User: The target is a transcriptional regulator with an XRE-family HTH domain, from Hyphomicrobiales.

Target sequence: MKSLKDWREGKGWNTQRLAEELGLDERSGAGTVWRWETGRSRPDADVVAKIAEITGGAVTAHDMHLTRLAFLQVKSPSAGVAA

Starting nanobody sequence: EVQLQASGGGLVQAGGSLRLSCAASGRTSSIYLTAWFRQAPGKEREFVTAIRRRSGSTSYTDSVKGRFTISRDNAKNTVYLEMNSLKPEDTAVYYCATVDADPEEFNGGEAWFDYWGQGTQVTVSS

Predicted structure:
């Protein structure tokens, strides 16, 4: 289980709970987590490190990178993945 | 790949009415949720109302319930906001926004939206 979304759901957490564990703003955090989990946004390096810490290494920087790449491929399938 | 055009704003006296339109173009068949946000001078942008494209189910912030009605015309790829009983505190730039995935945990936050229109000014004089 390598995606942040799958890890979070495996814990029984909603996006707001993960946002709280990451120290994100109460108002905006759930949507921000959702953007990261879907690859709509890429978290900065310090957030990637915190995700790896919280998940005990189950979700790595590489996993977050692959999530972002998968989104870009869906958005532009004829151009290829982040070619 | 969705472009949004918000229109219909203007100057109106308190108690008056306006209808805003949000016309979508591009890959509009992928739209799941459309919302209106507004930003008054010096304030953060705030959620006003949303409508789901397929079901038509709606939500409203408390301060506009009973006065504003969101609706959609899927054939025209347009979402409307009927604003009645307008108050000076409704003065703001109104923005429409959409997302092309189902945000089941949607809570009125801006981060849930991918595409934003340019705003249309609504000014309500006393």
């Amino acid at each position: 289980m390598k995606s942040l979304k799958d890890w979070r759901e495996g814990k029984g957490w909603n996006t707001q709970r993960l946002a709280e564990e990451l120290g994100l703003d109460e108002r905006s955090g759930a949507g921000t987590v959702w953007r990261w989990e879907t690859g709509r946004s890429r978290p900065d390096a310090d957030v990637v490190a915190k995700i790896a810490e919280i998940t005990g290494g189950a979700v790595t920087a590489h996993d977050m990178h692959l999530t972002r790449l998968a989104f870009l491929q869906v958005k532009s399938p004829s151009a290829g993945v982040a070619a | 790949e969705v472009q949004l055009q918000a229109s219909g704003g203007g100057l109106v006296q308190a108690g008056g009415s306006l209808r805003l339109s949000c016309a979508a173009s591009g890959r509009t068949s992928s739209i799941y949720l459309t919302a209106w946000f507004r930003q008054a001078p010096g304030k953060e942008r705030e959620f006003v109302t949303a409508i789901r494209r397929r079901s038509g189910s709606t939500s409203y912030t408390d301060s506009v319930k009973g006065r504003f009605t969101i609706s959609r015309d899927n054939a025209k790829n347009t979402v409307y906001l009927e604003m009645n009983s307008l108050k000076p505190e409704d003065t703001a730039v109104y923005y429409c926004a959409t997302v092309d995935a189902d945000p089941e945990e949607f809570n009125g936050g801006e981060a849930w939206f991918d595409y934003w229109g340019q705003g249309t000014q609504v000014t309500v004089s006393s």

Model: All structures here are computed rather than measured, and each change in binding reflects how a prediction rates that variant's interface.

User: Numbering sequentially along each chain, the binder's Glu105 sits in CDR3. It rests against the target's Asn14 and Thr15 and hydrogen-bonds to Thr15's side chain and backbone. Does Glu105 to Arg improve predicted binding?

Model: No, it is predicted to bind worse, so the starting design stays. The variant has no reliably modelled pose. Arginine probably cannot accept the hydrogen bonds that glutamate does, and it brings positive charge to an arginine-rich surface.

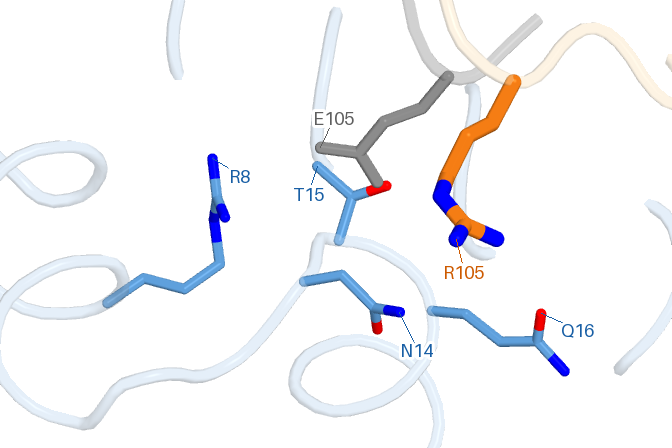
Glu105 to Arg, with the old side chain in gray, the new one in orange, and the target's Arg8, Asn14, Thr15 and Gln16 in blue. Only one of the repeated predictions is pictured each time, with dashes for its possible hydrogen bonds; the text goes by what most predictions agree on, which may be fewer bonds.

User: Ala101 in CDR3 lies against the target's Trp34. True or false: Ala101 to Glu weakens predicted binding.

Model: False, the modelled binding is stronger, and this becomes the best design so far. Glu101 keeps the Trp34 contact, leans on the target's Arg40 and forms a salt bridge with it, while the binder's Asp100 loses its own bridge to Arg40. Combining packing and charge pairing in one side chain seems to outweigh that loss.

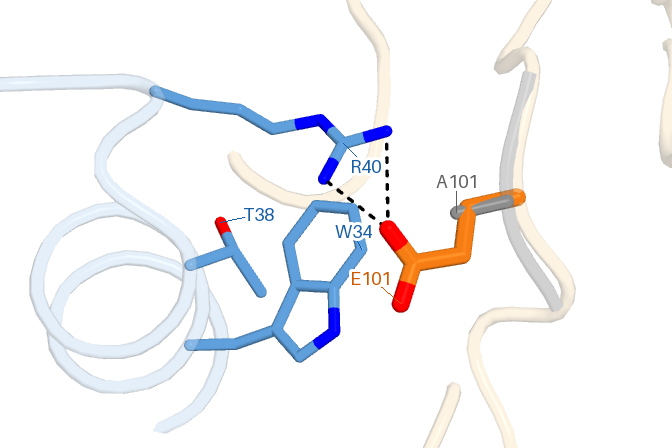
Ala101 to Glu, with the target's Trp34, Thr38 and Arg40.

User: Asp114 in CDR3 forms salt bridges with the target's Arg35 and Arg40 and also sits against Arg40. Is predicted binding up, down or flat after Asp114 to Glu?

Model: Far down in the prediction, so Asp114 stays. The variant cannot be placed with confidence. Since the charge is unchanged, the likely problem is length: an extra methylene may push the carboxylate out of line with the arginines.

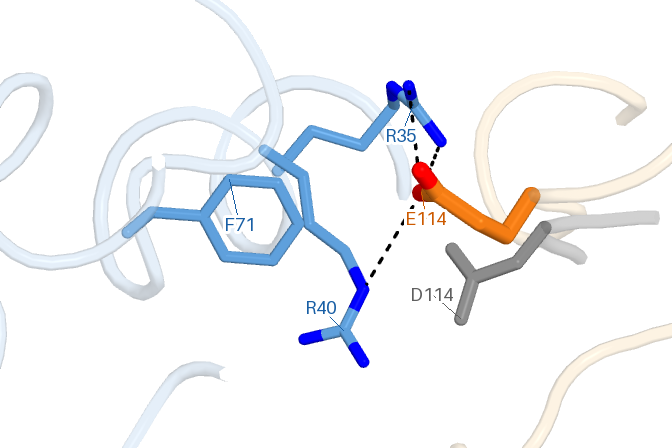
Asp114 to Glu, with the target's Arg35, Arg40 and Phe71.

User: Phe113 in CDR3 hydrogen-bonds through its backbone to the target's Arg35. Predict which way Phe113 to Tyr shifts affinity.

Model: Downward; predicted affinity drops sharply, and the edit is discarded. No dependable pose emerges. A backbone bond does not explain this sensitivity to the side chain, though the added hydroxyl might disturb how the loop sits.

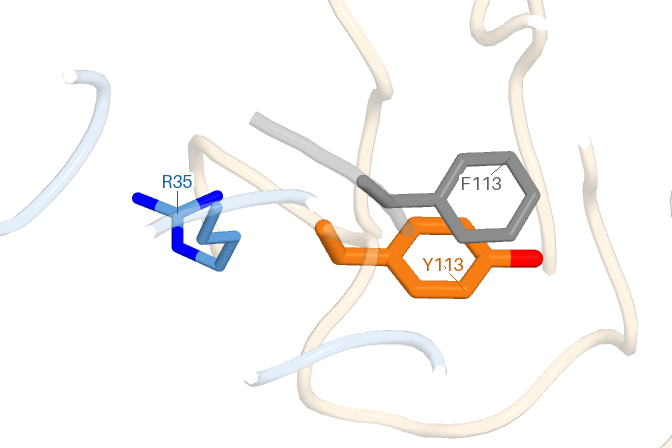
Phe113 to Tyr, with the target's Arg35.

User: Asp114 to His replaces the binder's aspartate that pairs with the target's Arg35 and Arg40. Is this variant predicted to be stronger or weaker than the best design so far?

Model: Much weaker, as modelled, so it is set aside. Its placement on the target is uncertain. Histidine is bulkier and mostly neutral, so it presumably cannot hold the arginines as aspartate does.

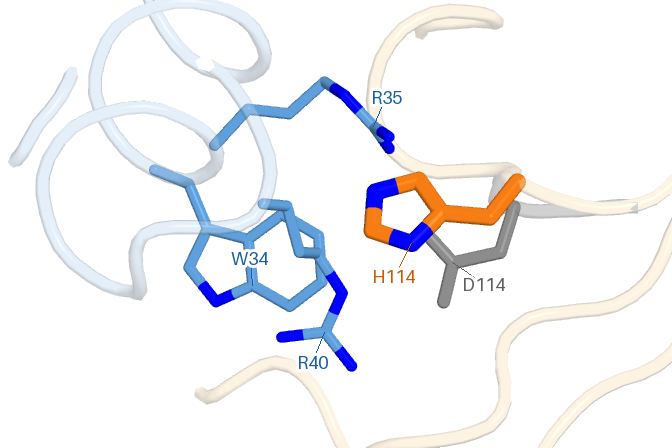
Asp114 to His, laid onto the earlier design's pose, with the target's Trp34, Arg35 and Arg40.

User: Back to the binder's Phe113, with its backbone bond to the target's Arg35. Does Phe113 to Leu improve predicted binding?

Model: Yes, computed binding goes up, and Leu113 joins Glu101 in the best design so far. The backbone bond remains, and the binder's Asp100 regains its salt bridge with the target's Arg40. Leucine adds no target contact itself, so the benefit is probably indirect: a smaller nonpolar side chain may let the loop settle in a way that the larger, more polar tyrosine does not.

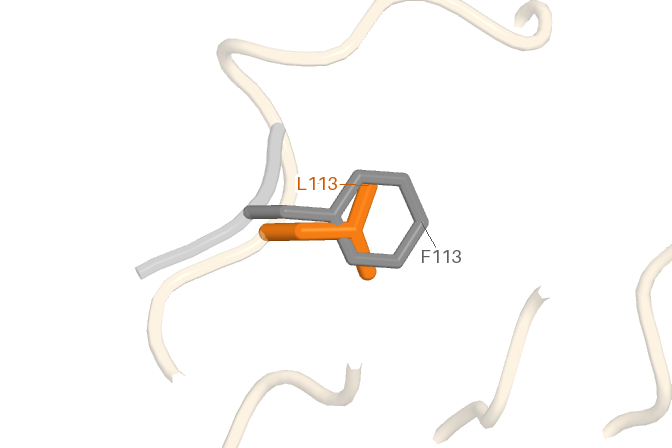
Phe113 to Leu, with no target residue near enough to be drawn.

User: Ala111 in CDR3 touches the target's Gly31 and Arg35, and its backbone hydrogen-bonds to Arg35. True or false: Ala111 to Leu weakens predicted binding.

Model: False, it is predicted to bind more strongly, and Leu111 is carried forward too. It keeps those contacts and also reaches the target's Thr32. Elsewhere, the binder's Glu101 gains contact with the target's Thr38, while Leu113 loses its backbone bond to Arg35. The larger side chain likely covers more of the target helix than alanine can.

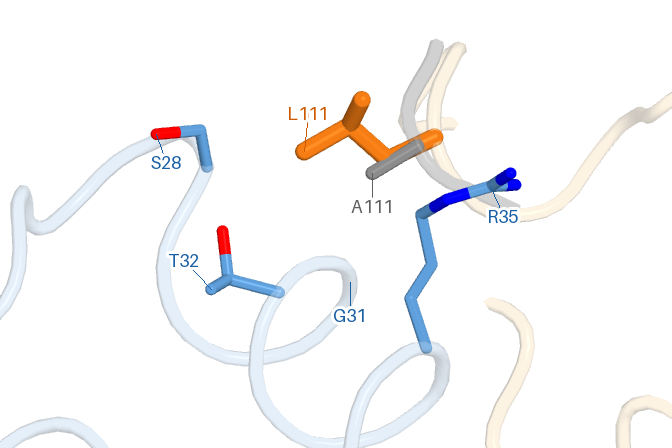
Ala111 to Leu, with the target's Ser28, Gly31, Thr32 and Arg35.

User: Glu104 in CDR3 forms a salt bridge with the target's Lys5 but lies near the like charge of its Glu9. Up, down or flat: predicted binding after Glu104 to Ala?

Model: Down, as computed, so Glu104 is retained. Alanine makes no consistent contact with the target. The attraction to Lys5 apparently matters more than any repulsion from Glu9.

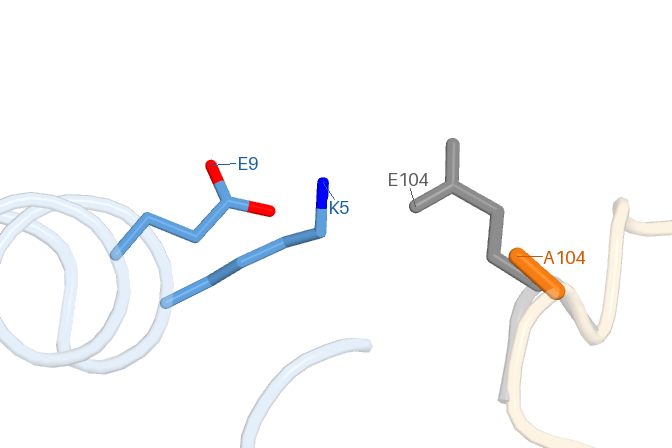
Glu104 to Ala, with the target's Lys5 and Glu9.

User: Trp112 in CDR3 lies across the target's Ala30, Gly31 and Trp34. Predict the direction in which Trp112 to Leu moves affinity.

Model: Downward; expected affinity falls steeply, and Trp112 stays. The prediction gives no trustworthy arrangement for this complex. Small residues such as Ala30 and Gly31 leave an open patch on a helix, which a broad indole ring probably covers much better than leucine.

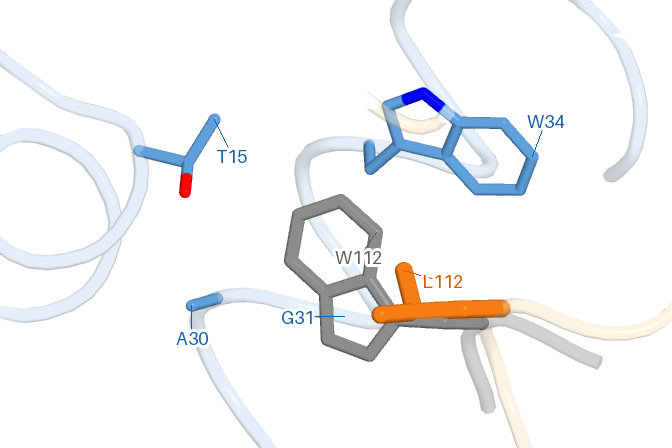
Trp112 to Leu, with the target's Thr15, Ala30, Gly31 and Trp34.

User: The binder's Asp114 still bridges the target's Arg35 and Arg40. Is the Asp114 to Tyr variant modelled as stronger or weaker than the best design so far?

Model: Far weaker in the prediction, so the edit is dropped. Its pose is too uncertain to read contacts from. An aromatic ring can stack against arginine, but here that seems a poor substitute for a compact negative charge.

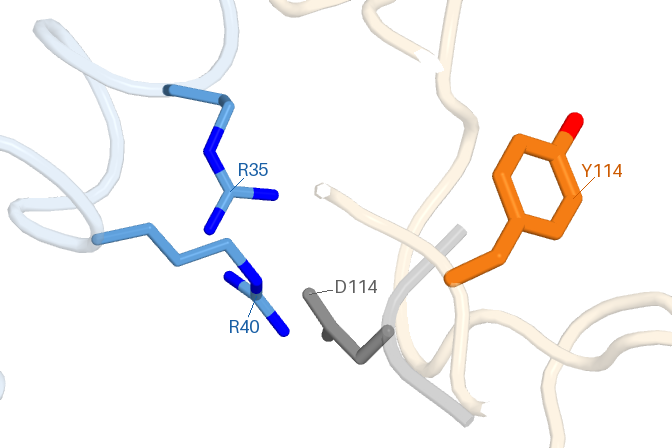
Asp114 to Tyr, laid onto the earlier design's pose, with the target's Arg35 and Arg40.

User: Pro103 in CDR3 only grazes the target's Trp34. Does Pro103 to Leu give better predicted binding?

Model: No, modelled binding is worse, and proline stays. Leucine does settle against Trp34, but the binder's Glu101 loses contact with the target's Thr38, and Glu105 loses a salt bridge that it makes with the target's Arg8 in the best design so far. Proline's rigidity may hold the loop in a shape that serves those neighbours.

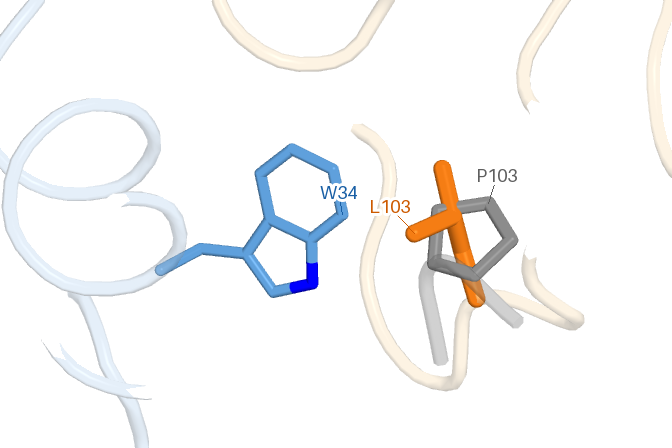
Pro103 to Leu, with the target's Trp34.

User: Tyr115 in CDR3 hydrogen-bonds to the target's Lys75. True or false: Tyr115 to Met weakens predicted binding.

Model: False; its computed binding barely shifts, and the best design so far keeps tyrosine. Methionine has no lasting contact with the target. That suggests the Lys75 bond contributes little, as is common when water can satisfy the same groups.

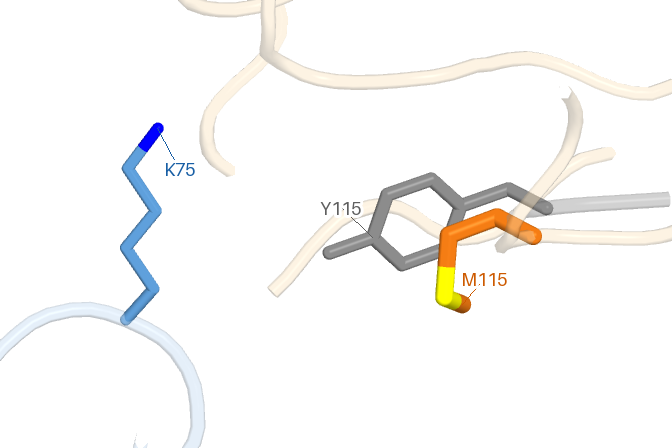
Tyr115 to Met, with the target's Lys75.

User: Asn107 in CDR3 lightly brushes the target's Gln16 and Ala30. Is predicted binding up, down or flat after Asn107 to His?

Model: Down, according to the prediction, so Asn107 remains. Histidine finds no regular partner on the target. Losing such faint contacts does not readily explain the drop; asparagine may simply suit the loop's shape better.

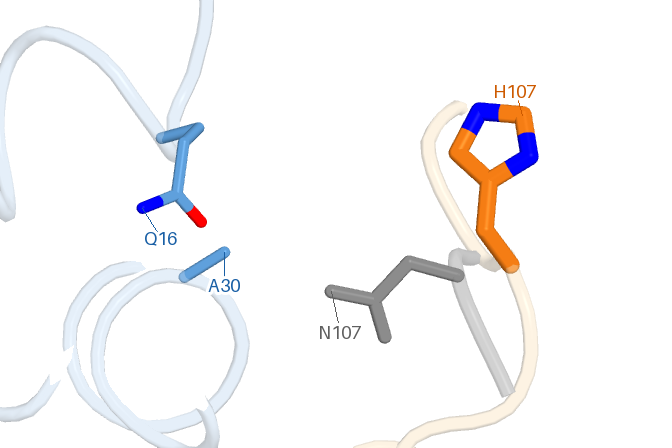
Asn107 to His, with the target's Gln16 and Ala30.

User: Return to the binder's Trp112, which covers the target's Ala30, Gly31 and Trp34. Predict how Trp112 to Asn shifts affinity.

Model: Downward; predicted affinity drops a long way, and the edit is not kept. Asparagine only skims Gly31 and Trp34. The binder gains a backbone hydrogen bond from Asp102 to the target's Trp34 and a salt bridge from Glu104 to the target's Arg8, but loses its bridges from Glu105 to Arg8 and from Asp114 to the target's Arg35. As with leucine, losing the broad ring is the likely cause, and the rearranged polar contacts do not appear to compensate.

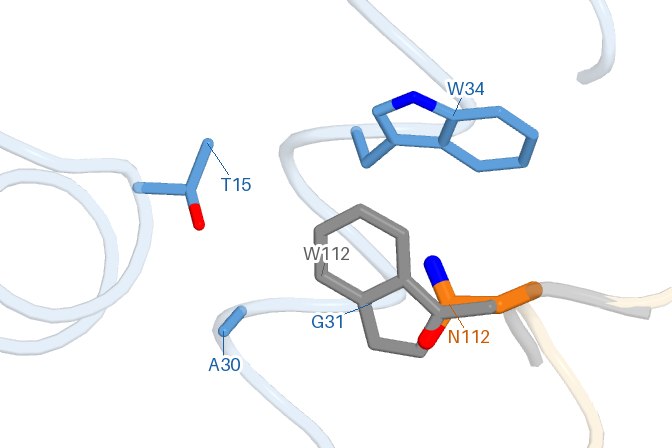
Trp112 to Asn, with the target's Thr15, Ala30, Gly31 and Trp34.

User: Trp112 to Thr changes the same binder residue over the target's Ala30, Gly31 and Trp34. Is this variant expected to be stronger or weaker than the best design so far?

Model: Much weaker, as computed, so tryptophan stays. No convincing bound position is found. Short, branched threonine probably cannot span the patch, consistent with leucine and asparagine.

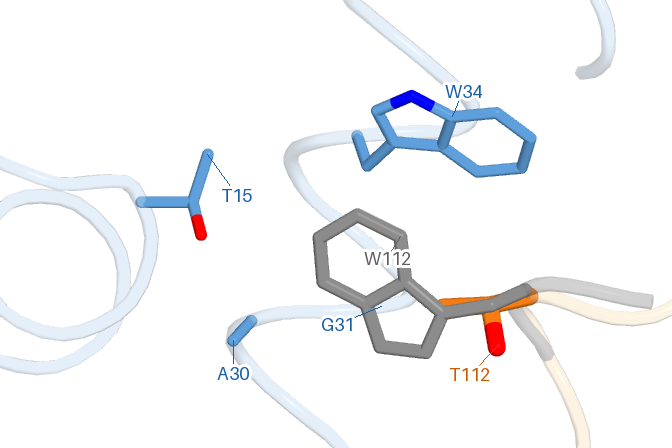
Trp112 to Thr, with the target's Thr15, Ala30, Gly31 and Trp34.

User: The binder's Asp114 pairs with the target's Arg35 and Arg40. Does Asp114 to Ala improve predicted binding?

Model: No, it is predicted to bind far worse, and aspartate is kept. Alanine loses the salt bridges and hardly reaches Arg40. Taken with glutamate, histidine and tyrosine, this suggests the position needs both a negative charge and a short side chain.

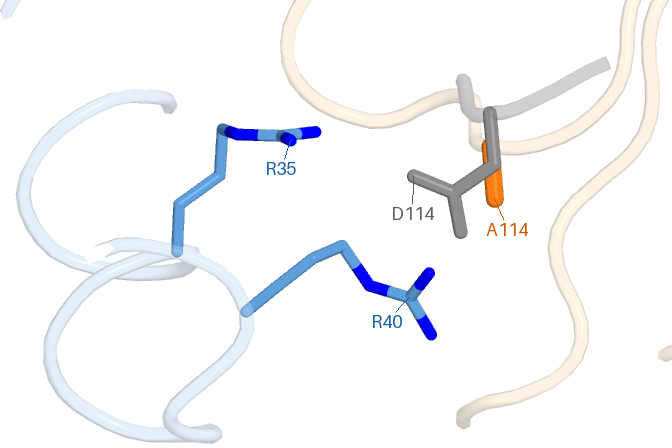
Asp114 to Ala, with the target's Arg35 and Arg40.

User: Which design comes out best overall?

Model: The one carrying Ala101 to Glu, Phe113 to Leu and Ala111 to Leu. It is predicted to bind far better than the starting design, and its interface is modelled with confidence.

Final sequence: EVQLQASGGGLVQAGGSLRLSCAASGRTSSIYLTAWFRQAPGKEREFVTAIRRRSGSTSYTDSVKGRFTISRDNAKNTVYLEMNSLKPEDTAVYYCATVDEDPEEFNGGELWLDYWGQGTQVTVSS

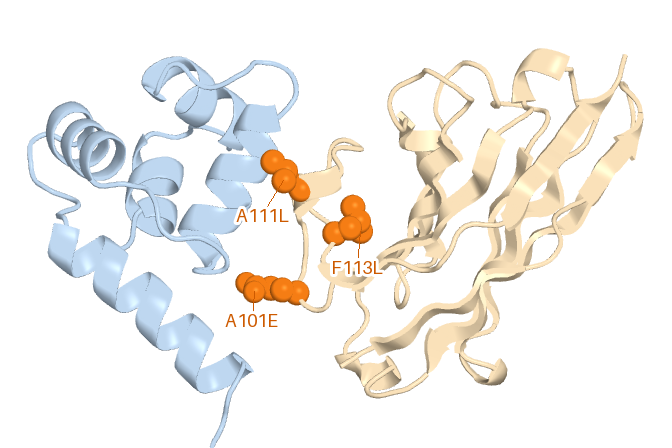
The whole final complex, with the target in pale blue, the binder in pale orange, and the changed side chains Glu101, Leu111 and Leu113 as orange spheres.

User: What does this target want from a binder?

Model: The predictions favor acidic side chains around a nonpolar core, nearly all in CDR3. In that core, the binder's Trp112 supplies a broad ring over the target's Ala30, Gly31 and Trp34, while Leu111 supplies aliphatic bulk against Gly31, Thr32 and Arg35.

Among the binder's acids, short Asp114 is strongly favored for pairing with the target's Arg35 and Arg40. Glutamates are favored at binder positions 101, 104 and 105, facing the target's Arg40, Lys5 and Arg8 respectively, with Glu105 also hydrogen-bonding to Thr15. The binder's Asp100 and framework Glu44 pair with the target's Arg40 and Arg27, though no variant tests them.

The predictions also prefer the binder's Leu113, Pro103 and Asn107, perhaps for loop shape, while position 115 tolerates methionine. They argue against shrinking Trp112, replacing Asp114 even with glutamate, putting tyrosine at 113, removing the charge at 104 or reversing it at 105.